Target, a cyclophilin-like fold protein from Agathobaculum: MLSKLMLTLLVCMGMTGCETPPATTDTATVPSVSDPSDVQPPEETAEGESTSDQTIVLEVNGTEIPVQWEENRAVEDLKALLADGALTIQMTAYGGFEQVGALPQTLTSDNTQITTEPGDIVLYNGNSIVLFYGSNTWSYTKLGHMTDFDEALTELLSADTVTVTLSLTE
Starting binder, an 80-residue minibinder: DDELFYKRLAKLIAAAEKYIETKSEEAREELIKEAKEFLEAGKDSKNKSKFKREAKNLKDQLKFDGMEDLKELFKLFDKV

Computed backbone of the complex, before any changes:
């Protein structure tokens, strides 16, 4: 089944390789673009360096929570995801120890078996962000830790759902 | 003692992850075997509540990952 879908892609490619074009042939296969001039130097939009100096801000139900973020590829990928604007995630409590929410993209992960502590923030399966108010032992990639974790934050995060906003700031 | 308990937990978690990854009957049987050994190692522990919590946590994690068909394993943990 799966292989069949891949073969279909190949067939489409082979067919177009040698057609006799009616009129459009002289067209521009070439494109012309052979040299769109220069790629639009503007690709200098690679100012990613400015985003790397920024910090990720975490808000839970509108309350900003202080976080110490890790320095790893997953956090860099998260910053890149936020470069286009804030991300709002609806989180759901699971297990009595965590809030889990889906990310819109899969981030690079480096999973290891961890026993989490209240306040830990991790990436699960590359595609879920998890905020802990308890402990679990599982394979995660650490993203950061909420530094002033206390009973009030435990109560906030133990609700059935919370709304999380992630954004970049200077 | 606590070291042996945590060592058993690490093995149990590894077996669970291997089952999620392969979904083979062999991995399922190994997971159930490790679960039984985990529960046995916890019986003499002063940390009965921690042992119960870890069994519940693993059950919840497996359900989150869509492994709700592990009935035999869940029965073992429900006895705790």
């Amino acid at each position: 089944m799966l292989s069949k879908l891949m073969l279909t892609l190949l067939v489409c490619m082979g067919m177009t390789g040698c057609e006799t074009p009616p009129a459009t042939t002289d067209t521009a296969t070439v494109p012309s673009v052979s040299d769109p001039s220069d790629v639009q130097p503007p690709e200098e939009t690679a100012e990613g360096e400015s985003t790397s100096d920024q910090t990720i801000v975490l808000e839970v139900n509108g309350t900003e929570i202080p976080v110490q973020w890790e320095e790893n590829r997953a956090v860099e990928d998260l910053k890149a995801l936020l470069a286009d604007g804030a991300l709002t995630i609806q989180m759901t409590a699971y297990g009595g120890f965590e809030q889990v929410g889906a990310l819109p993209q899969t981030l690079t992960s480096d999973n290891t078996q961890i026993t989490t502590e209240p306040g830990d923030i991790v990436l699960y399966n590359g595609n879920s962000i998890v905020l802990f108010y308890g402990s679990n032992t599982w394979s995660y990639t650490k993203l950061g830790h909420m530094t002033d974790f206390d009973e009030a934050l435990t109560e906030l995060l133990s609700a059935d759902t919370v709304t999380v906003t992630l954004s970049l700031t200077e | 003692d606590d070291e042996l308990f945590y060592k058993r937990l690490a093995k149990l978690i590894a077996a669970a992850e291997k089952y999620i990854e392969t979904k083979s009957e062999e991995a399922r049987e190994e997971l159930i075997k490790e679960a039984k050994e985990f529960l046995e190692a916890g019986k003499d522990s002063k940390n009965k509540s921690k042992f119960k919590r870890e069994a519940k946590n693993l059950k919840d994690q497996l359900k989150f990952d869509g492994m709700e068909d592990l009935k035999e394993l869940f029965k073992l943990f429900d006895k705790v």

Structures and outcomes alike are computed, not measured: each change in binding reflects how a structure prediction model rates the interface of that variant.

### Trial 1: A10T, N57L, D65Q

Made together on the starting design, which is the first reference, A10T, N57L and D65Q are predicted to diminish binding greatly. In the reference, A10 on helix 1 only grazes target Q113. On helix 3, the N57 side chain hydrogen-bonds to the backbone of target S135 and packs against target F97, while D65 hydrogen-bonds to target Y124 and packs on its ring. With all three mutations, the model no longer places the binder confidently. One likely factor is N57L, since leucine's side chain cannot form a hydrogen bond, but the trial cannot separate the three. The reference stays as it was.

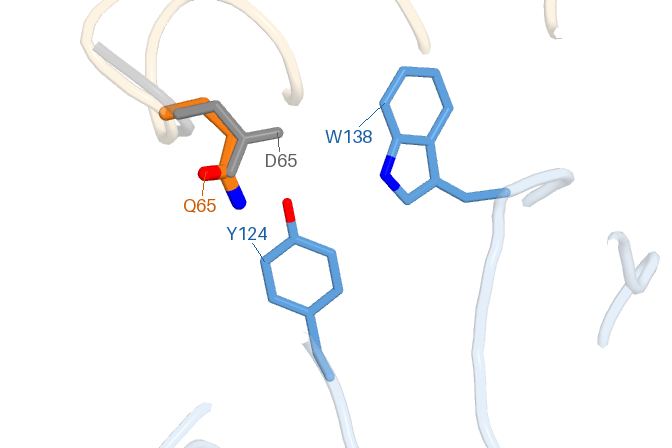
Close-up of D65Q, with the variant laid onto the earlier design's pose, near target Y124 and W138 (old side chain gray, new one orange, target residues blue). Throughout, dashed lines are the polar contacts of just the one model drawn; some don't hold up in repeat predictions, and the text doesn't count them.

### Trial 2: I13V, E17D, K56I

I13V, E17D and K56I, again made on the starting design, bring a large predicted loss. I13 and E17 sit on helix 1. The first packs on target Q113 and W138; the second packs on W138 and hydrogen-bonds through its side chain to the backbone of target S139. K56, on helix 3, reaches the backbone of target G95 with its side chain. None of these contacts can be relied on in the variant, whose docking is uncertain. Isoleucine cannot replace lysine's hydrogen bond, which may contribute, though the blame cannot be assigned among the three. The starting design remains the reference.

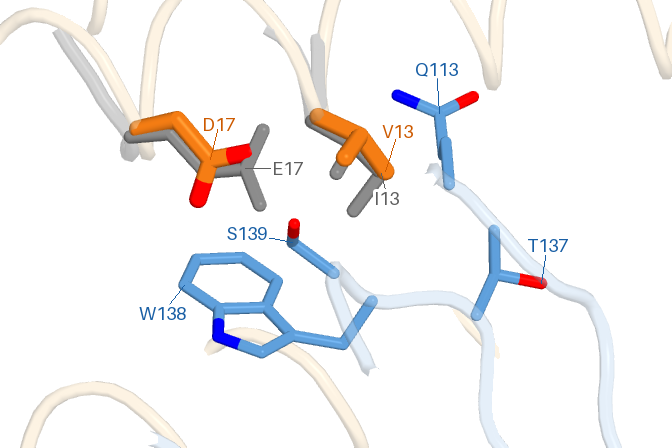
Close-up of I13V and E17D, with the variant laid onto the earlier design's pose, near target Q113, T137, W138 and S139.

### Trial 3: A16I, N57S, D65W

The combination of A16I, N57S and D65W underperforms the reference in silico by a wide margin. A16 is a small helix 1 residue lying against target W138. N57 and D65 supply the helix 3 hydrogen bonds to the S135 backbone and to Y124 described above. The variant has no trustworthy predicted placement. Isoleucine and tryptophan are both much bulkier than the residues they replace, so crowding is a plausible cause, but not one this trial can isolate. Nothing is carried forward.

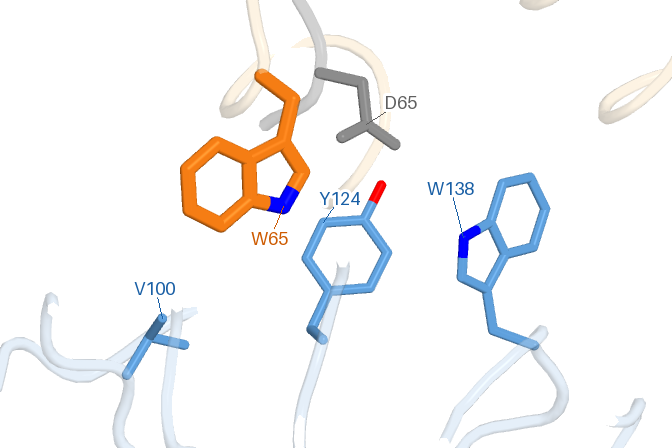
Close-up of D65W, with the variant laid onto the earlier design's pose, near target V100, Y124 and W138.

### Trial 4: N57T

With N57T as the only mutation, predicted binding is greatly reduced. This trial tests position 57 by itself: asparagine packs on target F97 and its side chain hydrogen-bonds to the backbone of target S135. Threonine is polar too, yet the model loses confidence in the complex. Threonine has a hydroxyl where asparagine has an amide, and is probably a poor substitute for that reason. Asparagine stays in the reference.

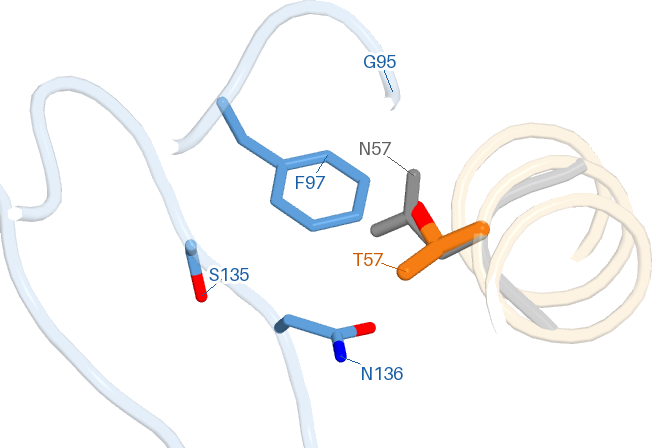
Close-up of N57T, with the variant laid onto the earlier design's pose, near target G95, F97, S135 and N136.

### Trial 5: A16M, E17F, D65E

A16M, E17F and D65E together are predicted to diminish binding strongly. The first two change neighbors on helix 1 that both pack on target W138, and E17 also holds the S139 backbone through its side chain. D65E keeps the negative charge on helix 3 but lengthens the side chain facing target Y124. The resulting pose is too uncertain to read contacts from. Phenylalanine cannot make the hydrogen bond that glutamate makes, which may be part of the problem. The starting design is still the reference.

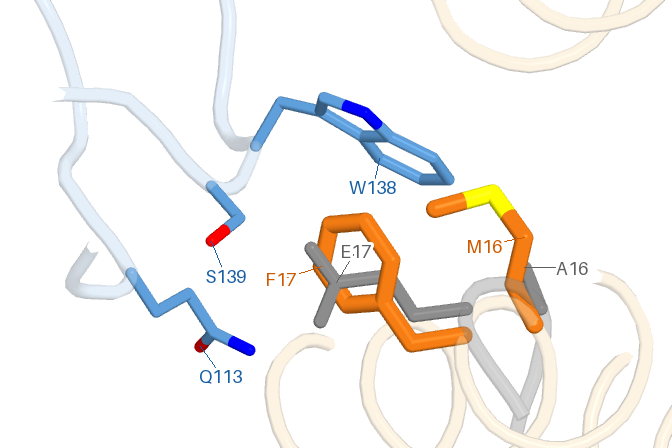
Close-up of A16M and E17F, with the variant laid onto the earlier design's pose, near target Q113, W138 and S139.

### Trial 6: N57D

N57D, a single mutation, produces a large predicted loss. Aspartate is almost the same size as asparagine, so this is a narrow change at the helix 3 residue that contacts target F97 and the backbone of S135. Even so, the model cannot settle on a confident complex. The swap trades a neutral amide for a negatively charged carboxylate, which suggests that the amide itself matters here. The reference keeps N57.

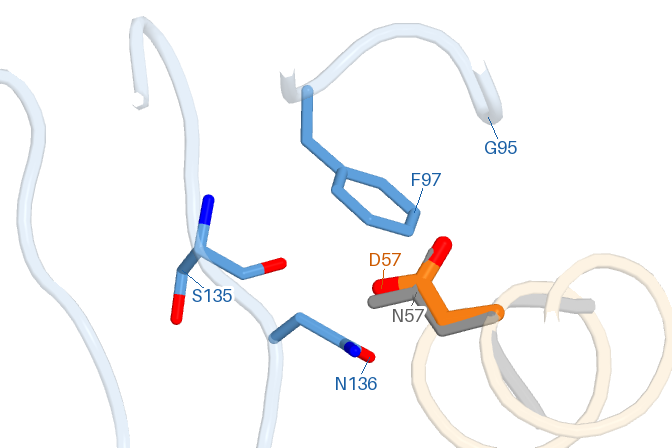
Close-up of N57D, with the variant laid onto the earlier design's pose, near target G95, F97, S135 and N136.

### Trial 7: I13V

Taken alone, I13V is predicted to boost binding by a large margin over the starting design. Isoleucine packs on target Q113 and W138; valine keeps both contacts and adds packing on target T137. Valine is slightly smaller and equally hydrophobic, so it may simply fit this helix 1 position better. The same mutation was present in Trial 2, where it came with E17D and K56I, so that loss need not be charged to valine. I13V is carried forward, and the design containing it becomes the reference.

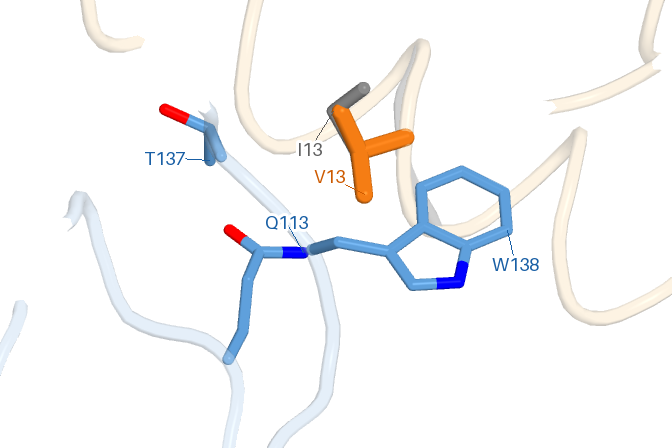
Close-up of I13V, with the old binder laid onto the new pose, near target Q113, T137 and W138.

### Trial 8: A10S, A27G, D60A

Added to the V13 reference, A10S, A27G and D60A give a plain predicted gain. S10 now hydrogen-bonds to target Q113 with both its side chain and its backbone, where A10 hardly made contact. Position 27, on helix 2, has no steady contact with the target before or after. On helix 3, A60 keeps the backbone hydrogen bond to target Y94 and the packing there, but gives up D60's packing on target G95. K56 also loses its hydrogen bond to the G95 backbone. Serine's added polar group is a reasonable source of benefit, though the three mutations are not separated. All three join the reference.

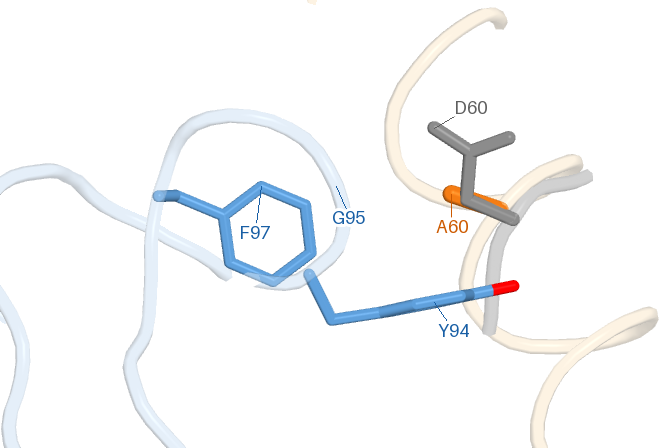
Close-up of D60A near target Y94, G95 and F97.

### Trial 9: A14D, Q61N, F64R

With A14D, Q61N and F64R, predicted binding is plainly reduced relative to the reference. D14 on helix 1 gains a hydrogen bond to target Q113, and N61 on helix 3 keeps Q61's hydrogen bond to target N136 and its packing on W138. F64 changes most: the phenylalanine packs on target Y94, V100 and Y124, whereas R64 retains only Y94 and adds a salt bridge with target E98. D65 also stops packing on Y124. The new charge pair may not repay the lost hydrophobic contact, though the mutations came as a set. None is kept.

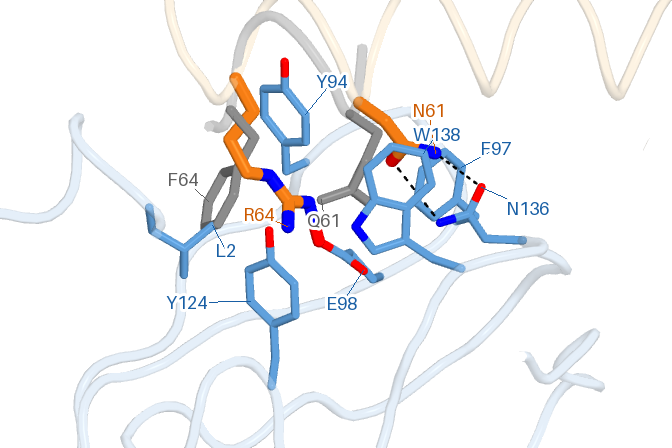
Close-up of Q61N and F64R near target L2, Y94, F97, E98, Y124, N136 and W138.

### Trial 10: V13Y, N57L, Q61V

V13Y, N57L and Q61V leave the variant far behind the reference in predicted binding. V13 packs on target Q113, T137 and W138; N57 bonds to the S135 backbone; Q61 hydrogen-bonds to target N136 and packs on W138. No dependable pose survives the three changes. Leucine and valine both lack the polar groups they replace, so lost hydrogen bonding is a likely contributor, while tyrosine's share is unknown. The reference is unchanged.

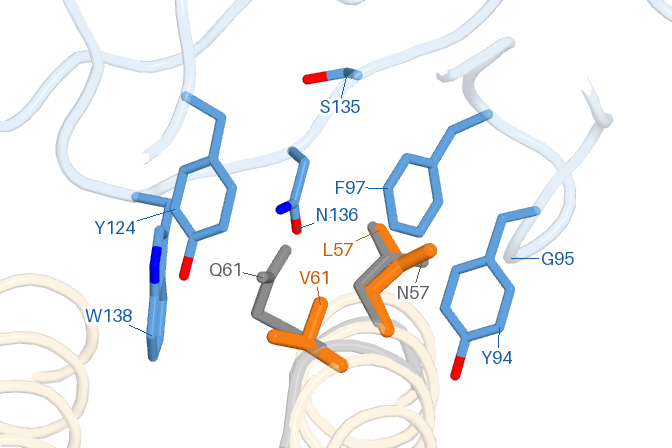
Close-up of N57L and Q61V, with the variant laid onto the earlier design's pose, near target Y94, G95, F97, Y124, S135, N136 and W138.

### Trial 11: A16Y

A16Y, tested singly, is predicted to diminish binding greatly. Alanine at this helix 1 position lies directly against target W138. Tyrosine could in principle stack with a tryptophan, but the model finds no secure arrangement for it. The side chain is far larger than alanine's, and there may be no room for it. A16 stays.

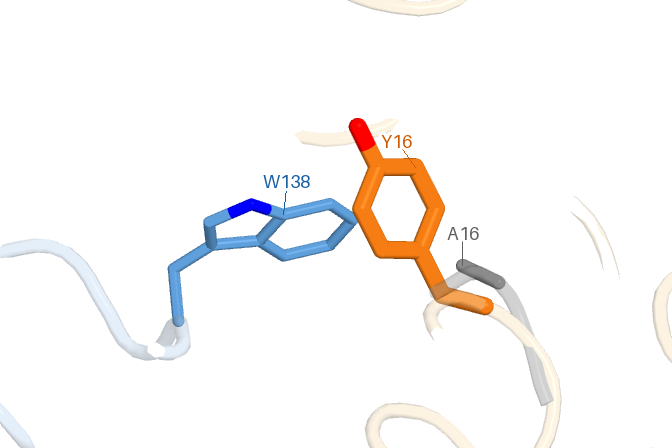
Close-up of A16Y, with the variant laid onto the earlier design's pose, near target W138.

### Trial 12: A14F, E54Y, F64M

A14F, E54Y and F64M together cause a large predicted loss. F14 still only brushes target Q113. Y54, on helix 3, gains packing on target T115, where E54 made slight contact with T137. M64 still packs on target Y94, V100 and Y124, but the backbone hydrogen bond from position 64 to Y94 disappears. The binder also shifts, and A60 loses its packing and backbone hydrogen bond at Y94. Methionine lacks phenylalanine's aromatic ring, which may weaken the fit, but no single mutation can be held responsible. The reference stands.

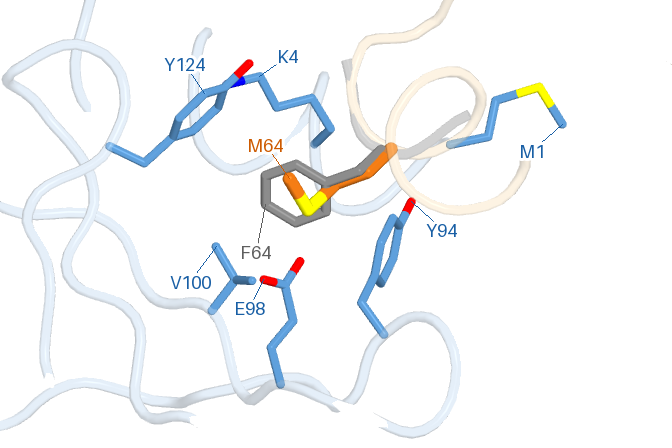
Close-up of F64M, with the old binder laid onto the new pose, near target M1, K4, Y94, E98, V100 and Y124.

### Trial 13: E37L, L58Q, Q61N

The set E37L, L58Q and Q61N outperforms the reference in silico by a plain margin. Position 37, on helix 2, has no steady target contact either way. On helix 3, Q58 keeps L58's packing on target W138 and adds a side-chain hydrogen bond to the backbone of T137. N61 preserves Q61's contacts with N136 and W138. There is a cost: E17 loses its packing on W138 and S139 and its hydrogen bond to the S139 backbone. The polar group gained at position 58 may outweigh that, although the trial does not isolate it. All three mutations are carried forward.

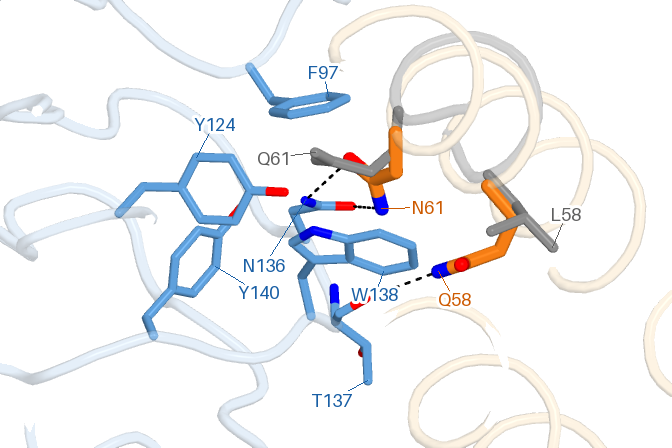
Close-up of L58Q and Q61N near target F97, Y124, N136, T137, W138 and Y140.

### Trial 14: L62A

L62A by itself brings a large predicted loss against the new reference. L62, on helix 3, makes only marginal contact with target W138, so the contacts do not explain why the predicted complex becomes unreliable. Alanine removes much of leucine's hydrophobic bulk, and that bulk may matter within the binder itself. The leucine is retained.

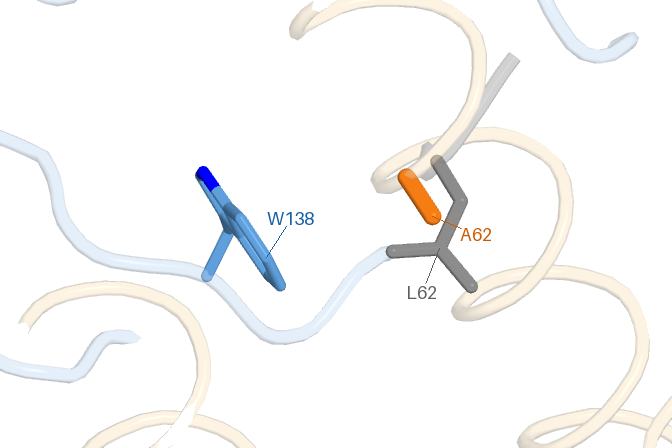
Close-up of L62A near target W138.

### Trial 15: N61G

N61G, also a lone mutation, is predicted to diminish binding greatly. N61 hydrogen-bonds to target N136 and packs on W138. Glycine has no side chain to do either, which probably explains much of the loss of a confident pose. The reference keeps N61.

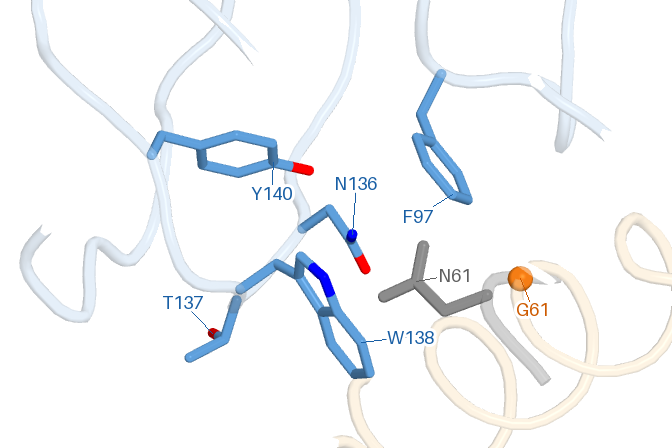
Close-up of N61G near target F97, N136, T137, W138 and Y140.

### Trial 16: E54Y, N61F, F64Y

Predicted binding is much reduced when E54Y, N61F and F64Y are combined. E54 lies at the edge of the interface by target T137, N61 bonds to N136, and F64 packs on Y94, V100 and Y124. The variant's placement is not credible enough to compare contacts. Phenylalanine cannot supply asparagine's hydrogen bond, one probable factor among three changes. No mutation is adopted.

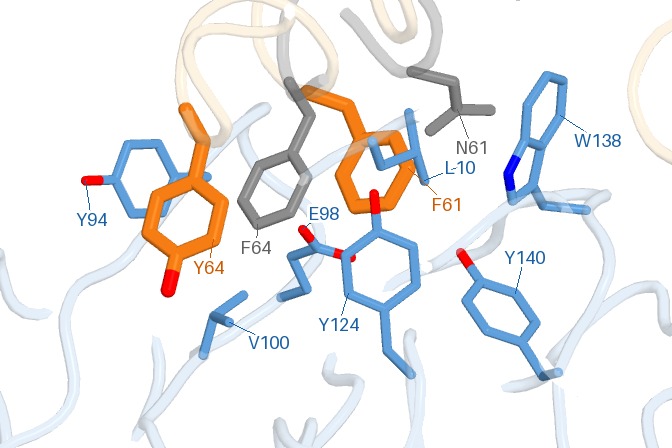
Close-up of N61F and F64Y near target L10, Y94, E98, V100, Y124, W138 and Y140.

### Trial 17: F64R

F64R, now without companions, underperforms the reference by a large margin in silico. R64 keeps the backbone hydrogen bond to target Y94, packs on Y94 and Y124, and forms a salt bridge with target E98. It loses V100, however, and the binder shifts: Q58 no longer packs on W138, nor D65 on Y124. A charged side chain is probably a poor replacement for an aromatic one beside V100. F64 remains.

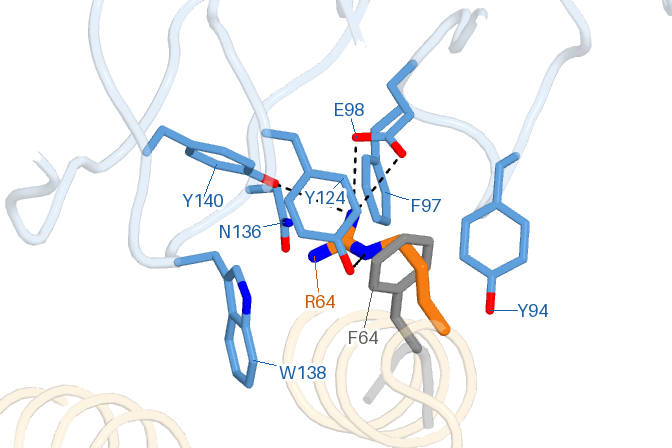
Close-up of F64R near target Y94, F97, E98, Y124, N136, W138 and Y140.

### The final design

The overall best is the design from Trial 13, carrying A10S, I13V, A27G, E37L, L58Q, D60A and Q61N. It has a large predicted gain over the start, and its modelled interface is confident.

Final binder: DDELFYKRLSKLVAAAEKYIETKSEEGREELIKEAKLFLEAGKDSKNKSKFKREAKNQKANLKFDGMEDLKELFKLFDKV

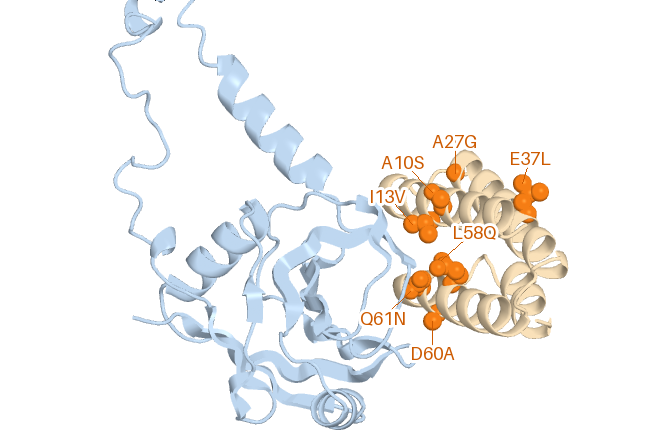
The whole final complex, with the target pale blue, the binder pale orange, and the side chains that differ from the start shown as orange spheres.

### What this target wants from a binder

The predictions favor two binder helices working around target W138. On helix 1, they favor valine at 13 and a small alanine at 16: tyrosine fails there alone, and isoleucine and methionine fail in combinations. Serine at 10 looks useful for reaching Q113, though it arrived with other mutations.

On helix 3, asparagine at 57 is the clearest requirement. Threonine and aspartate each fail alone, and leucine and serine fail in sets. Position 61 wants a side chain that can hydrogen-bond to N136; glutamine and asparagine both serve, while glycine does not. Position 64 wants phenylalanine against Y94, V100 and Y124, and arginine's salt bridge with E98 is no substitute. Leucine at 62 should stay, even though its target contact is slight.

Other lessons are less certain. Glutamine at 58 and alanine at 60 appear in improved designs, but never alone. Aspartate at 65 is best left in place, since every set that changes it fails, yet no trial tests it singly. Above all, the predictions advise against adding bulk beside W138 at position 16 or giving up the polar contacts at 57 and 61.